Q: A phenylalanine on a helix, with lysines and acidic loop residues nearby, marks this site on lactate dehydrogenase from Epilithonimonas. How should I read substitutions in an antibody Fv directed at it?

The target sequence is: MKVIIYNISQDTKKSLALLNRKKHKITIITDPLKDNNMHFSDEKDAVICDETSISPSIVGKLNSFGVKYLILRSMKQLPLQLANSEYHGLKCSKIEIDDSGSEAFQMIKILDAWQAESMT

The starting Fv is: VH: EVQLVESGGGLVQPGGSLRLSCAASGFSISNFFIHWVRQAPGKGLEWVASIFAYGGDTYYADSVKGRFTISADTSKNTAYLQMNSLRAEDTAVYYCARRQSREGGYWGQGTLVTVSS VL: DIQMTQSPSSLSASVGDRVTITCRASQRVDDGLSVAWYQQKPGKAPKLLIYSTSTLQSGVPSRFSGSRSGTDFTLTISSLQPEDFATYYCQQLSANMGLTFGQGTKVEIK

Here is the predicted structure of the unmutated complex.
Amino acid sequence: MKVIIYNISQDTKKSLALLNRKKHKITIITDPLKDNNMHFSDEKDAVICDETSISPSIVGKLNSFGVKYLILRSMKQLPLQLANSEYHGLKCSKIEIDDSGSEAFQMIKILDAWQAESMT
Amino acid sequence: EVQLVESGGGLVQPGGSLRLSCAASGFSISNFFIHWVRQAPGKGLEWVASIFAYGGDTYYADSVKGRFTISADTSKNTAYLQMNSLRAEDTAVYYCARRQSREGGYWGQGTLVTVSS
Amino acid sequence: DIQMTQSPSSLSASVGDRVTITCRASQRVDDGLSVAWYQQKPGKAPKLLIYSTSTLQSGVPSRFSGSRSGTDFTLTISSLQPEDFATYYCQQLSANMGLTFGQGTKVEIK
Repeated sequence: MKVIIYNISQDTKKSLALLNRKKHKITIITDPLKDNNMHFSDEKDAVICDETSISPSIVGKLNSFGVKYLILRSMKQLPLQLANSEYHGLKCSKIEIDDSGSEAFQMIKILDAWQAESMT
Repeated sequence: EVQLVESGGGLVQPGGSLRLSCAASGFSISNFFIHWVRQAPGKGLEWVASIFAYGGDTYYADSVKGRFTISADTSKNTAYLQMNSLRAEDTAVYYCARRQSREGGYWGQGTLVTVSS
Repeated sequence: DIQMTQSPSSLSASVGDRVTITCRASQRVDDGLSVAWYQQKPGKAPKLLIYSTSTLQSGVPSRFSGSRSGTDFTLTISSLQPEDFATYYCQQLSANMGLTFGQGTKVEIK
């Protein structure tokens, strides 16, 4: 899948490179998702961003870009990816922000699951 | 079937006004950007304005800011371009478009605006 | 803001020729920048050929291809056909949610 990820640490970036094994085409934007950089999400399959960057309008625009999948990074303590829900036409999951490497593993696990689902 | 139909073009004097319409069918305009793009005779494509009707976000090229207003009526599934203080350089065919890269780009047939004394 | 500079502005070619058209972005962007290519014939609306830099639109002949090298985006027609004489535009989505077009390339019959 074509994946764009906003505002992650260098440690998470390194972990993603190792865990992804070139499966997904990952683009990383160093800044948080905002109006002046969201156009880079155009024609991407999946967006990963901070939960605080999201509004109904932002999600609508992502949907209009052809984005189908959304991973929200949250400061709140969450159960390990227990929910798979739709949010304004996108499949959505939440993960906990964590610089111990767990964040990158959760991202790849969710992306792999969604890719496998779309192939059936 | 996705369709866009422009209307409201015509001949107008400098300093005059026109309102263009873009009637959409086969999709809801509230879920997409609608763009106005113009083409002067013998010239290239020039972006004019865009709207994302959900939330009411609007965007304008510098050449038309303060003179043109893009709007939408989601109940009529129609976008509008209100053009005020028209100049000779605004003479063009005006297209409305829904940019959807995976499913194709959808363009109307255009409506001609002529600004002349 | 990213400007798209398209070259050449025009070219003359014969049926069967390989044709290459280039759009250059004004500054390097990470892998996020994506370009579309449009074909336009006189009196008609533009027609999408290629999106996402290299993905062929459904129904477009395989002689059309798109590629990227750094800030240069290229449309190639491998063997020009009579129906390919038209004007070609590159296009990208800009930070202000507008459409940024190249200046166009007119392909004429020699």

A: Every structure and binding outcome here is computed rather than measured. Each variant is compared with the parent sequence, meaning the best design so far. Numbering runs sequentially along each chain, without an antibody numbering scheme.

Q: Heavy-chain F33, in CDR-H1, rests against target K61 and that phenylalanine, F65. What does F33Y do?

A: Predicted affinity decreases sharply, and no reliable pose emerges. The added hydroxyl may lack room or a hydrogen-bonding partner.

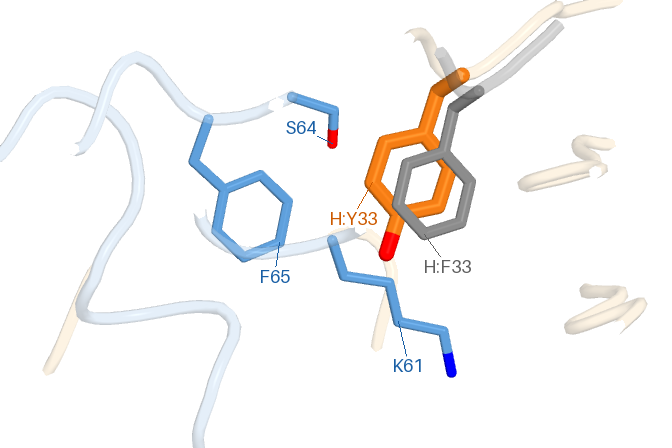
Heavy-chain F33Y laid onto the parent's pose, with the old side chain gray, the new one orange and target K61, S64 and F65 blue. Throughout, dashed lines are the polar contacts of just the one model drawn; the description keeps to bonds found in a majority of the models.

Q: Light-chain S52 hydrogen-bonds to target K2 and E43, while light-chain L93 contacts target H39, D42 and F65. What about S52G/L93Q?

A: The pair is predicted to be strongly deleterious, leaving the binding geometry uncertain. Glycine removes a hydroxyl from CDR-L2 and glutamine makes a CDR-L3 contact polar; either could be responsible.

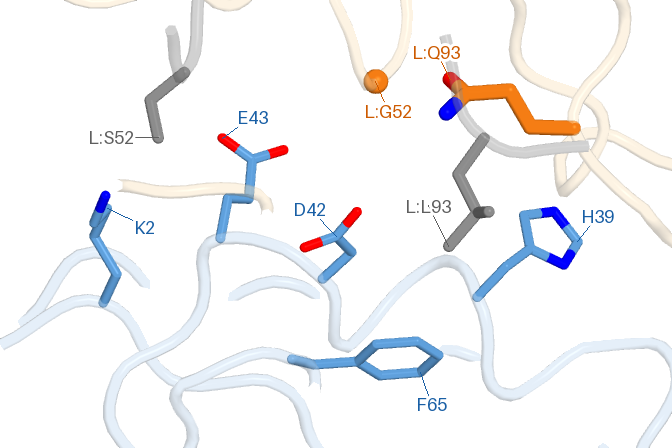
Light-chain S52G/L93Q with target K2, H39, D42, E43 and F65.

Q: Heavy-chain D57 forms a salt bridge with target K61 and a hydrogen bond with target S57, and light-chain V29 touches target F40. How does heavy-chain D57Y/light-chain V29I fare?

A: The modelled interaction gets much weaker, with no dependable placement of the Fv. Losing the charge pair is a plausible cause, but the bulkier isoleucine cannot be excluded.

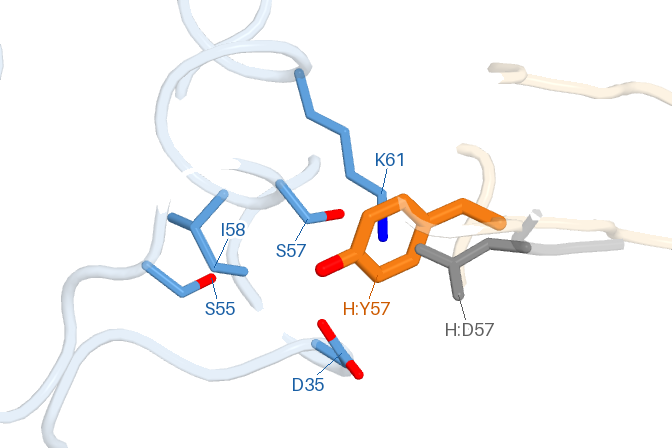
Heavy-chain D57Y laid onto the parent's pose, with target D35, S55, S57, I58 and K61.

Q: And light-chain L93I alone, where leucine meets target H39, D42 and F65?

A: Predicted affinity falls steeply, and the complex has no well-defined arrangement. Isoleucine is similarly hydrophobic but branches closer to the backbone, which suggests that shape matters here.

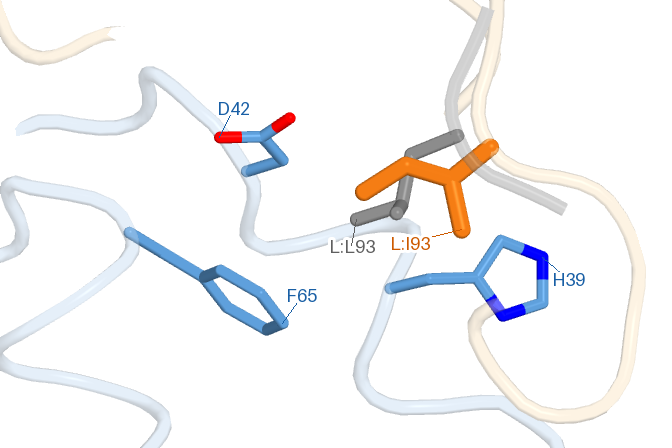
Light-chain L93I with target H39, D42 and F65.

Q: What if heavy-chain F33R replaces the ring lying against target K61 and F65?

A: That is predicted to be highly deleterious. No trustworthy pose shows why, though arginine would trade aromatic packing for a positive charge beside a lysine.

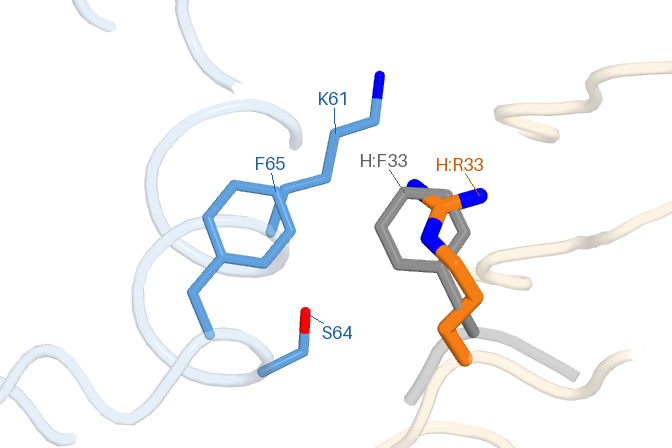
Heavy-chain F33R laid onto the parent's pose, with target K61, S64 and F65.

Q: Heavy-chain R102, in CDR-H3, pairs with target D45 but sits near the like charges of target K2 and K68. What happens with heavy-chain F33R/R102W?

A: The modelled interaction is far weaker, and the pose is unresolved. F33R alone already does that, so this variant says little about tryptophan.

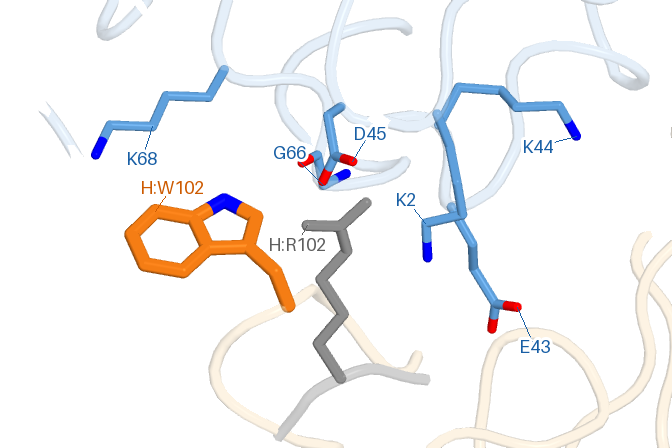
Heavy-chain R102W with target K2, E43, K44, D45, G66 and K68.

Q: Light-chain S94, in CDR-L3, only grazes target H39. What comes of S94N?

A: Predicted affinity increases, and S94N enters the parent sequence. Asparagine makes the same marginal contact, so the contacts do not explain the gain.

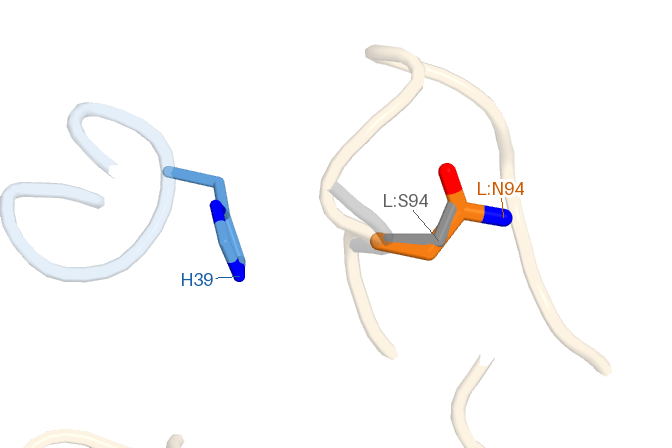
Light-chain S94N with target H39.

Q: On this parent, what does heavy-chain F33Y do at the contact with target K61 and F65?

A: Again the modelled interaction weakens greatly, without a credible pose. The hydroxyl appears unwelcome in both backgrounds.

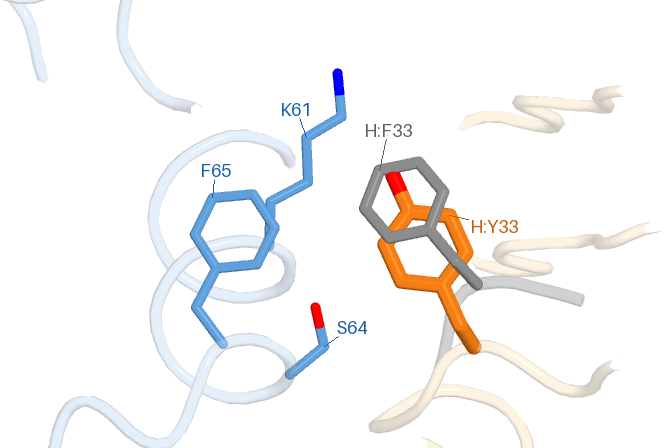
Heavy-chain F33Y with target K61, S64 and F65.

Q: Heavy-chain Y54, in CDR-H2, lies against target P56, S57 and H88. How about Y54G?

A: Predicted affinity decreases. Glycine keeps no consistent contact with the target, probably because it has no side chain to reach that patch.

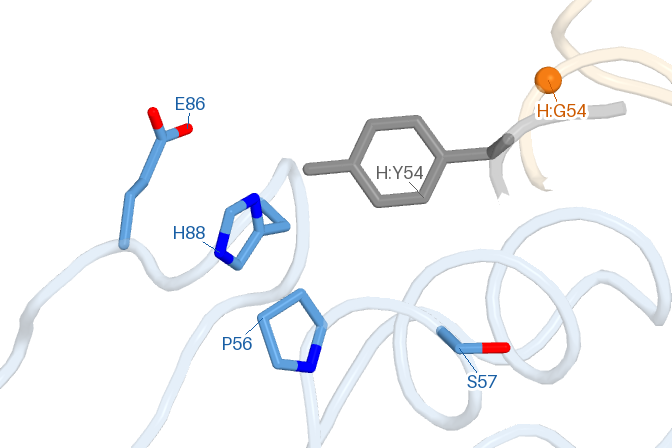
Heavy-chain Y54G with target P56, S57, E86 and H88.

Q: Heavy-chain R99 forms salt bridges with target D42 and E43, and light-chain D30 brushes target T27, I28, I29 and F40. What does heavy-chain R99Y/light-chain D30G give?

A: This combination is predicted to be beneficial, and both substitutions are carried forward. The tyrosine in CDR-H3 just reaches target S64, while the glycine in CDR-L1 has no lasting contact.

The Fv also shifts. Heavy-chain N31 gains a backbone hydrogen bond to target N63, plus packing and a hydrogen bond with target H88. Heavy-chain F33, F52 and Y54 lose their packing against target F65, K61 and S57, respectively. The new seating may explain the gain, but neither substitution can be credited alone.

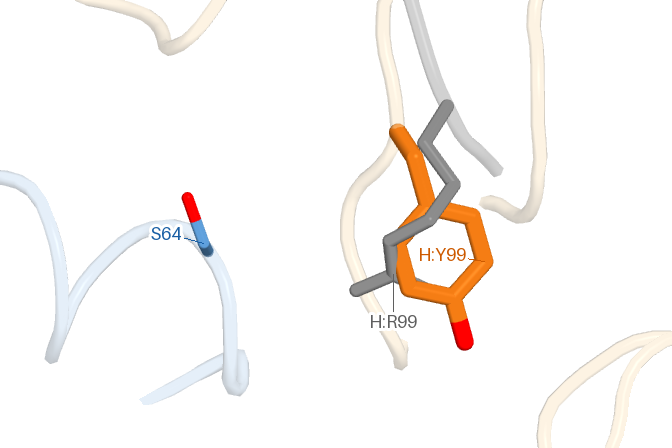
Heavy-chain R99Y with target S64, the old binder laid onto the new pose.

Q: Light-chain A95, in CDR-L3, sits against target H39. What is the effect of A95V?

A: There is a large decrease in predicted affinity, and the Fv cannot be placed reliably. Valine's extra methyl groups may crowd a tight spot.

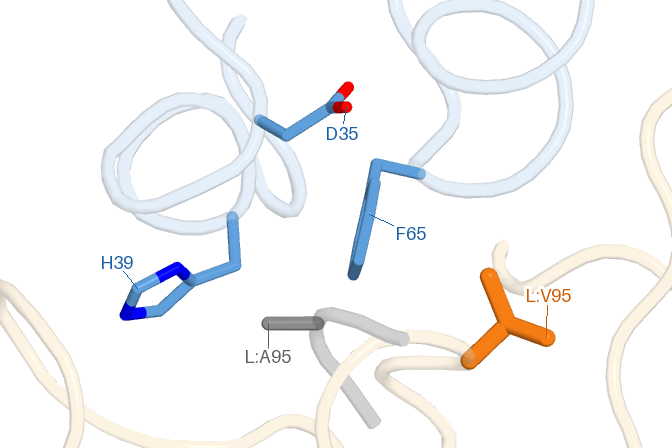
Light-chain A95V laid onto the parent's pose, with target D35, H39 and F65.

Q: Light-chain L93 now contacts target S64 and F65. How does L93V compare?

A: The modelled interaction gets weaker. Valine keeps target F65 but loses S64, and heavy-chain N31 loses its hydrogen bond to target H88. Together with L93I, this suggests that leucine's reach and branching fit best.

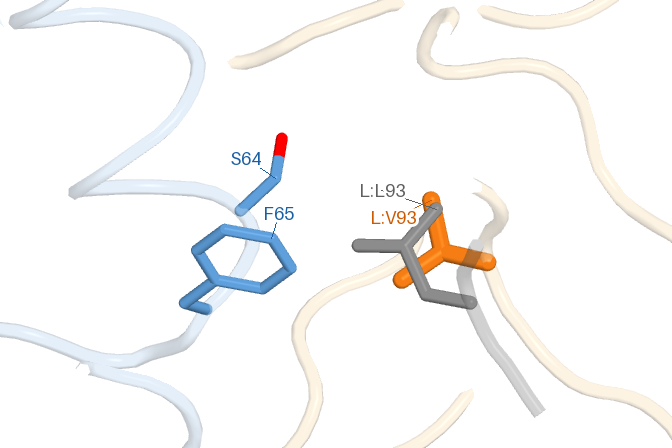
Light-chain L93V with target S64 and F65.

Q: Heavy-chain Y54 now touches target P56 and H88 and hydrogen-bonds to target Y87. What about Y54D?

A: The modelled interaction gets stronger, so Y54D joins the parent sequence. Aspartate still touches target P56 and H88, and hydrogen-bonds to H88 instead of Y87. Heavy-chain S30 gains a backbone hydrogen bond to that histidine, and heavy-chain F52 settles against target P56 and H88. A short polar side chain may let the loops draw closer while keeping contacts that glycine cannot supply.

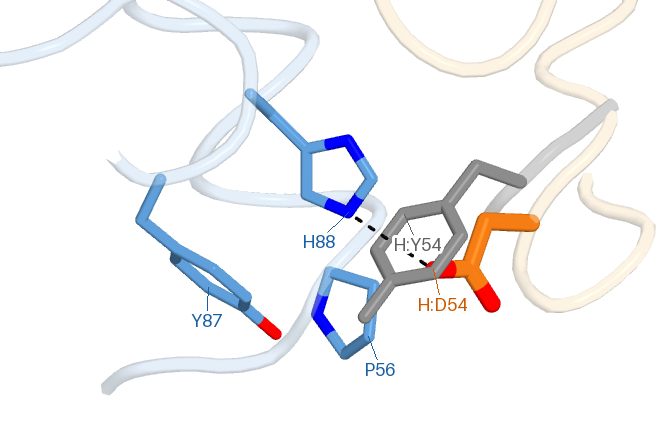
Heavy-chain Y54D with target P56, Y87 and H88.

Q: Heavy-chain R102 still pairs with target D45 near target K2 and K68. It also hydrogen-bonds to the target backbone at E43, K44 and G66, and lies against E43, G66 and K68. What does R102Y do?

A: It is predicted to be severely deleterious. Tyrosine merely skims target G66, and the pose moves. Heavy-chain D54 and Q100 lose contact with target P56 and G66, respectively, and light-chain L33 leaves target D42. Arginine's polar network apparently outweighs any repulsion from the lysines.

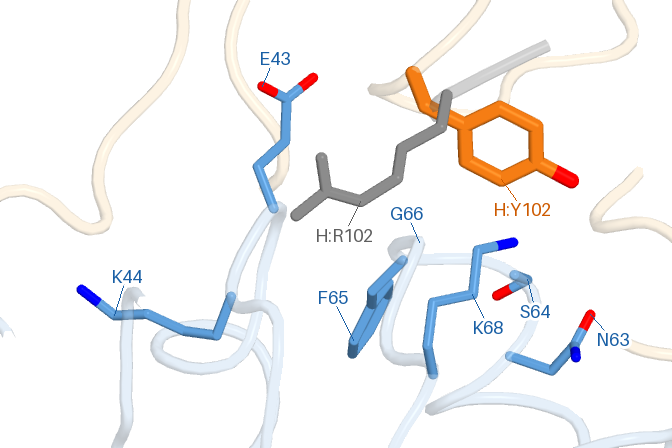
Heavy-chain R102Y with target E43, K44, N63, S64, F65, G66 and K68.

Q: Which design comes out best overall?

A: The one carrying heavy-chain Y54D/R99Y and light-chain D30G/S94N. Its modelled interaction is far stronger than the starting design's, although confidence in the interface is moderate.

Its sequence is: VH: EVQLVESGGGLVQPGGSLRLSCAASGFSISNFFIHWVRQAPGKGLEWVASIFADGGDTYYADSVKGRFTISADTSKNTAYLQMNSLRAEDTAVYYCARYQSREGGYWGQGTLVTVSS VL: DIQMTQSPSSLSASVGDRVTITCRASQRVGDGLSVAWYQQKPGKAPKLLIYSTSTLQSGVPSRFSGSRSGTDFTLTISSLQPEDFATYYCQQLNANMGLTFGQGTKVEIK

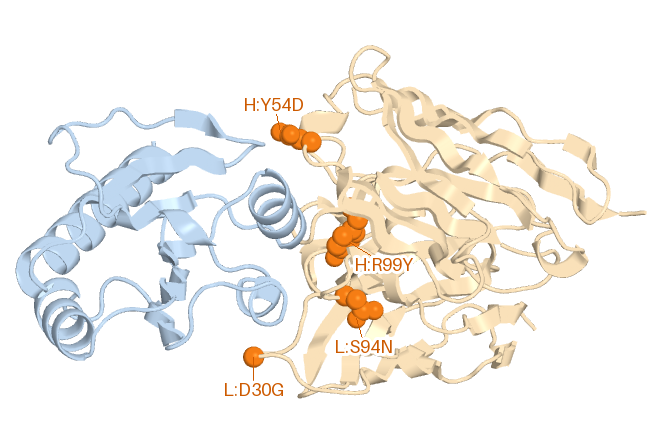
The whole final complex, with the target pale blue, the binder pale orange and side chains that differ from the start as orange spheres.

Q: What does this target want from a binder?

A: The predictions favor closely fitted nonpolar side chains against its helices: phenylalanine at heavy-chain 33 by target G60 and K61, leucine at light-chain 93 by target S64 and F65, and alanine at light-chain 95 by target H39.

At the target's loops they favor polar partners: arginine at heavy-chain 102 for target D45 and the nearby backbone, and aspartate at heavy-chain 54 for target H88, supported by heavy-chain S30 and N31. Light-chain N94 and the pairing of heavy-chain Y99 with light-chain G30 are also preferred, for less clear reasons.

They argue against tyrosine or arginine at heavy-chain 33, glycine at heavy-chain 54, tyrosine at heavy-chain 102, and beta-branched side chains at light-chain 93 or 95. On this surface, even a conservative substitution can cost much of the predicted affinity.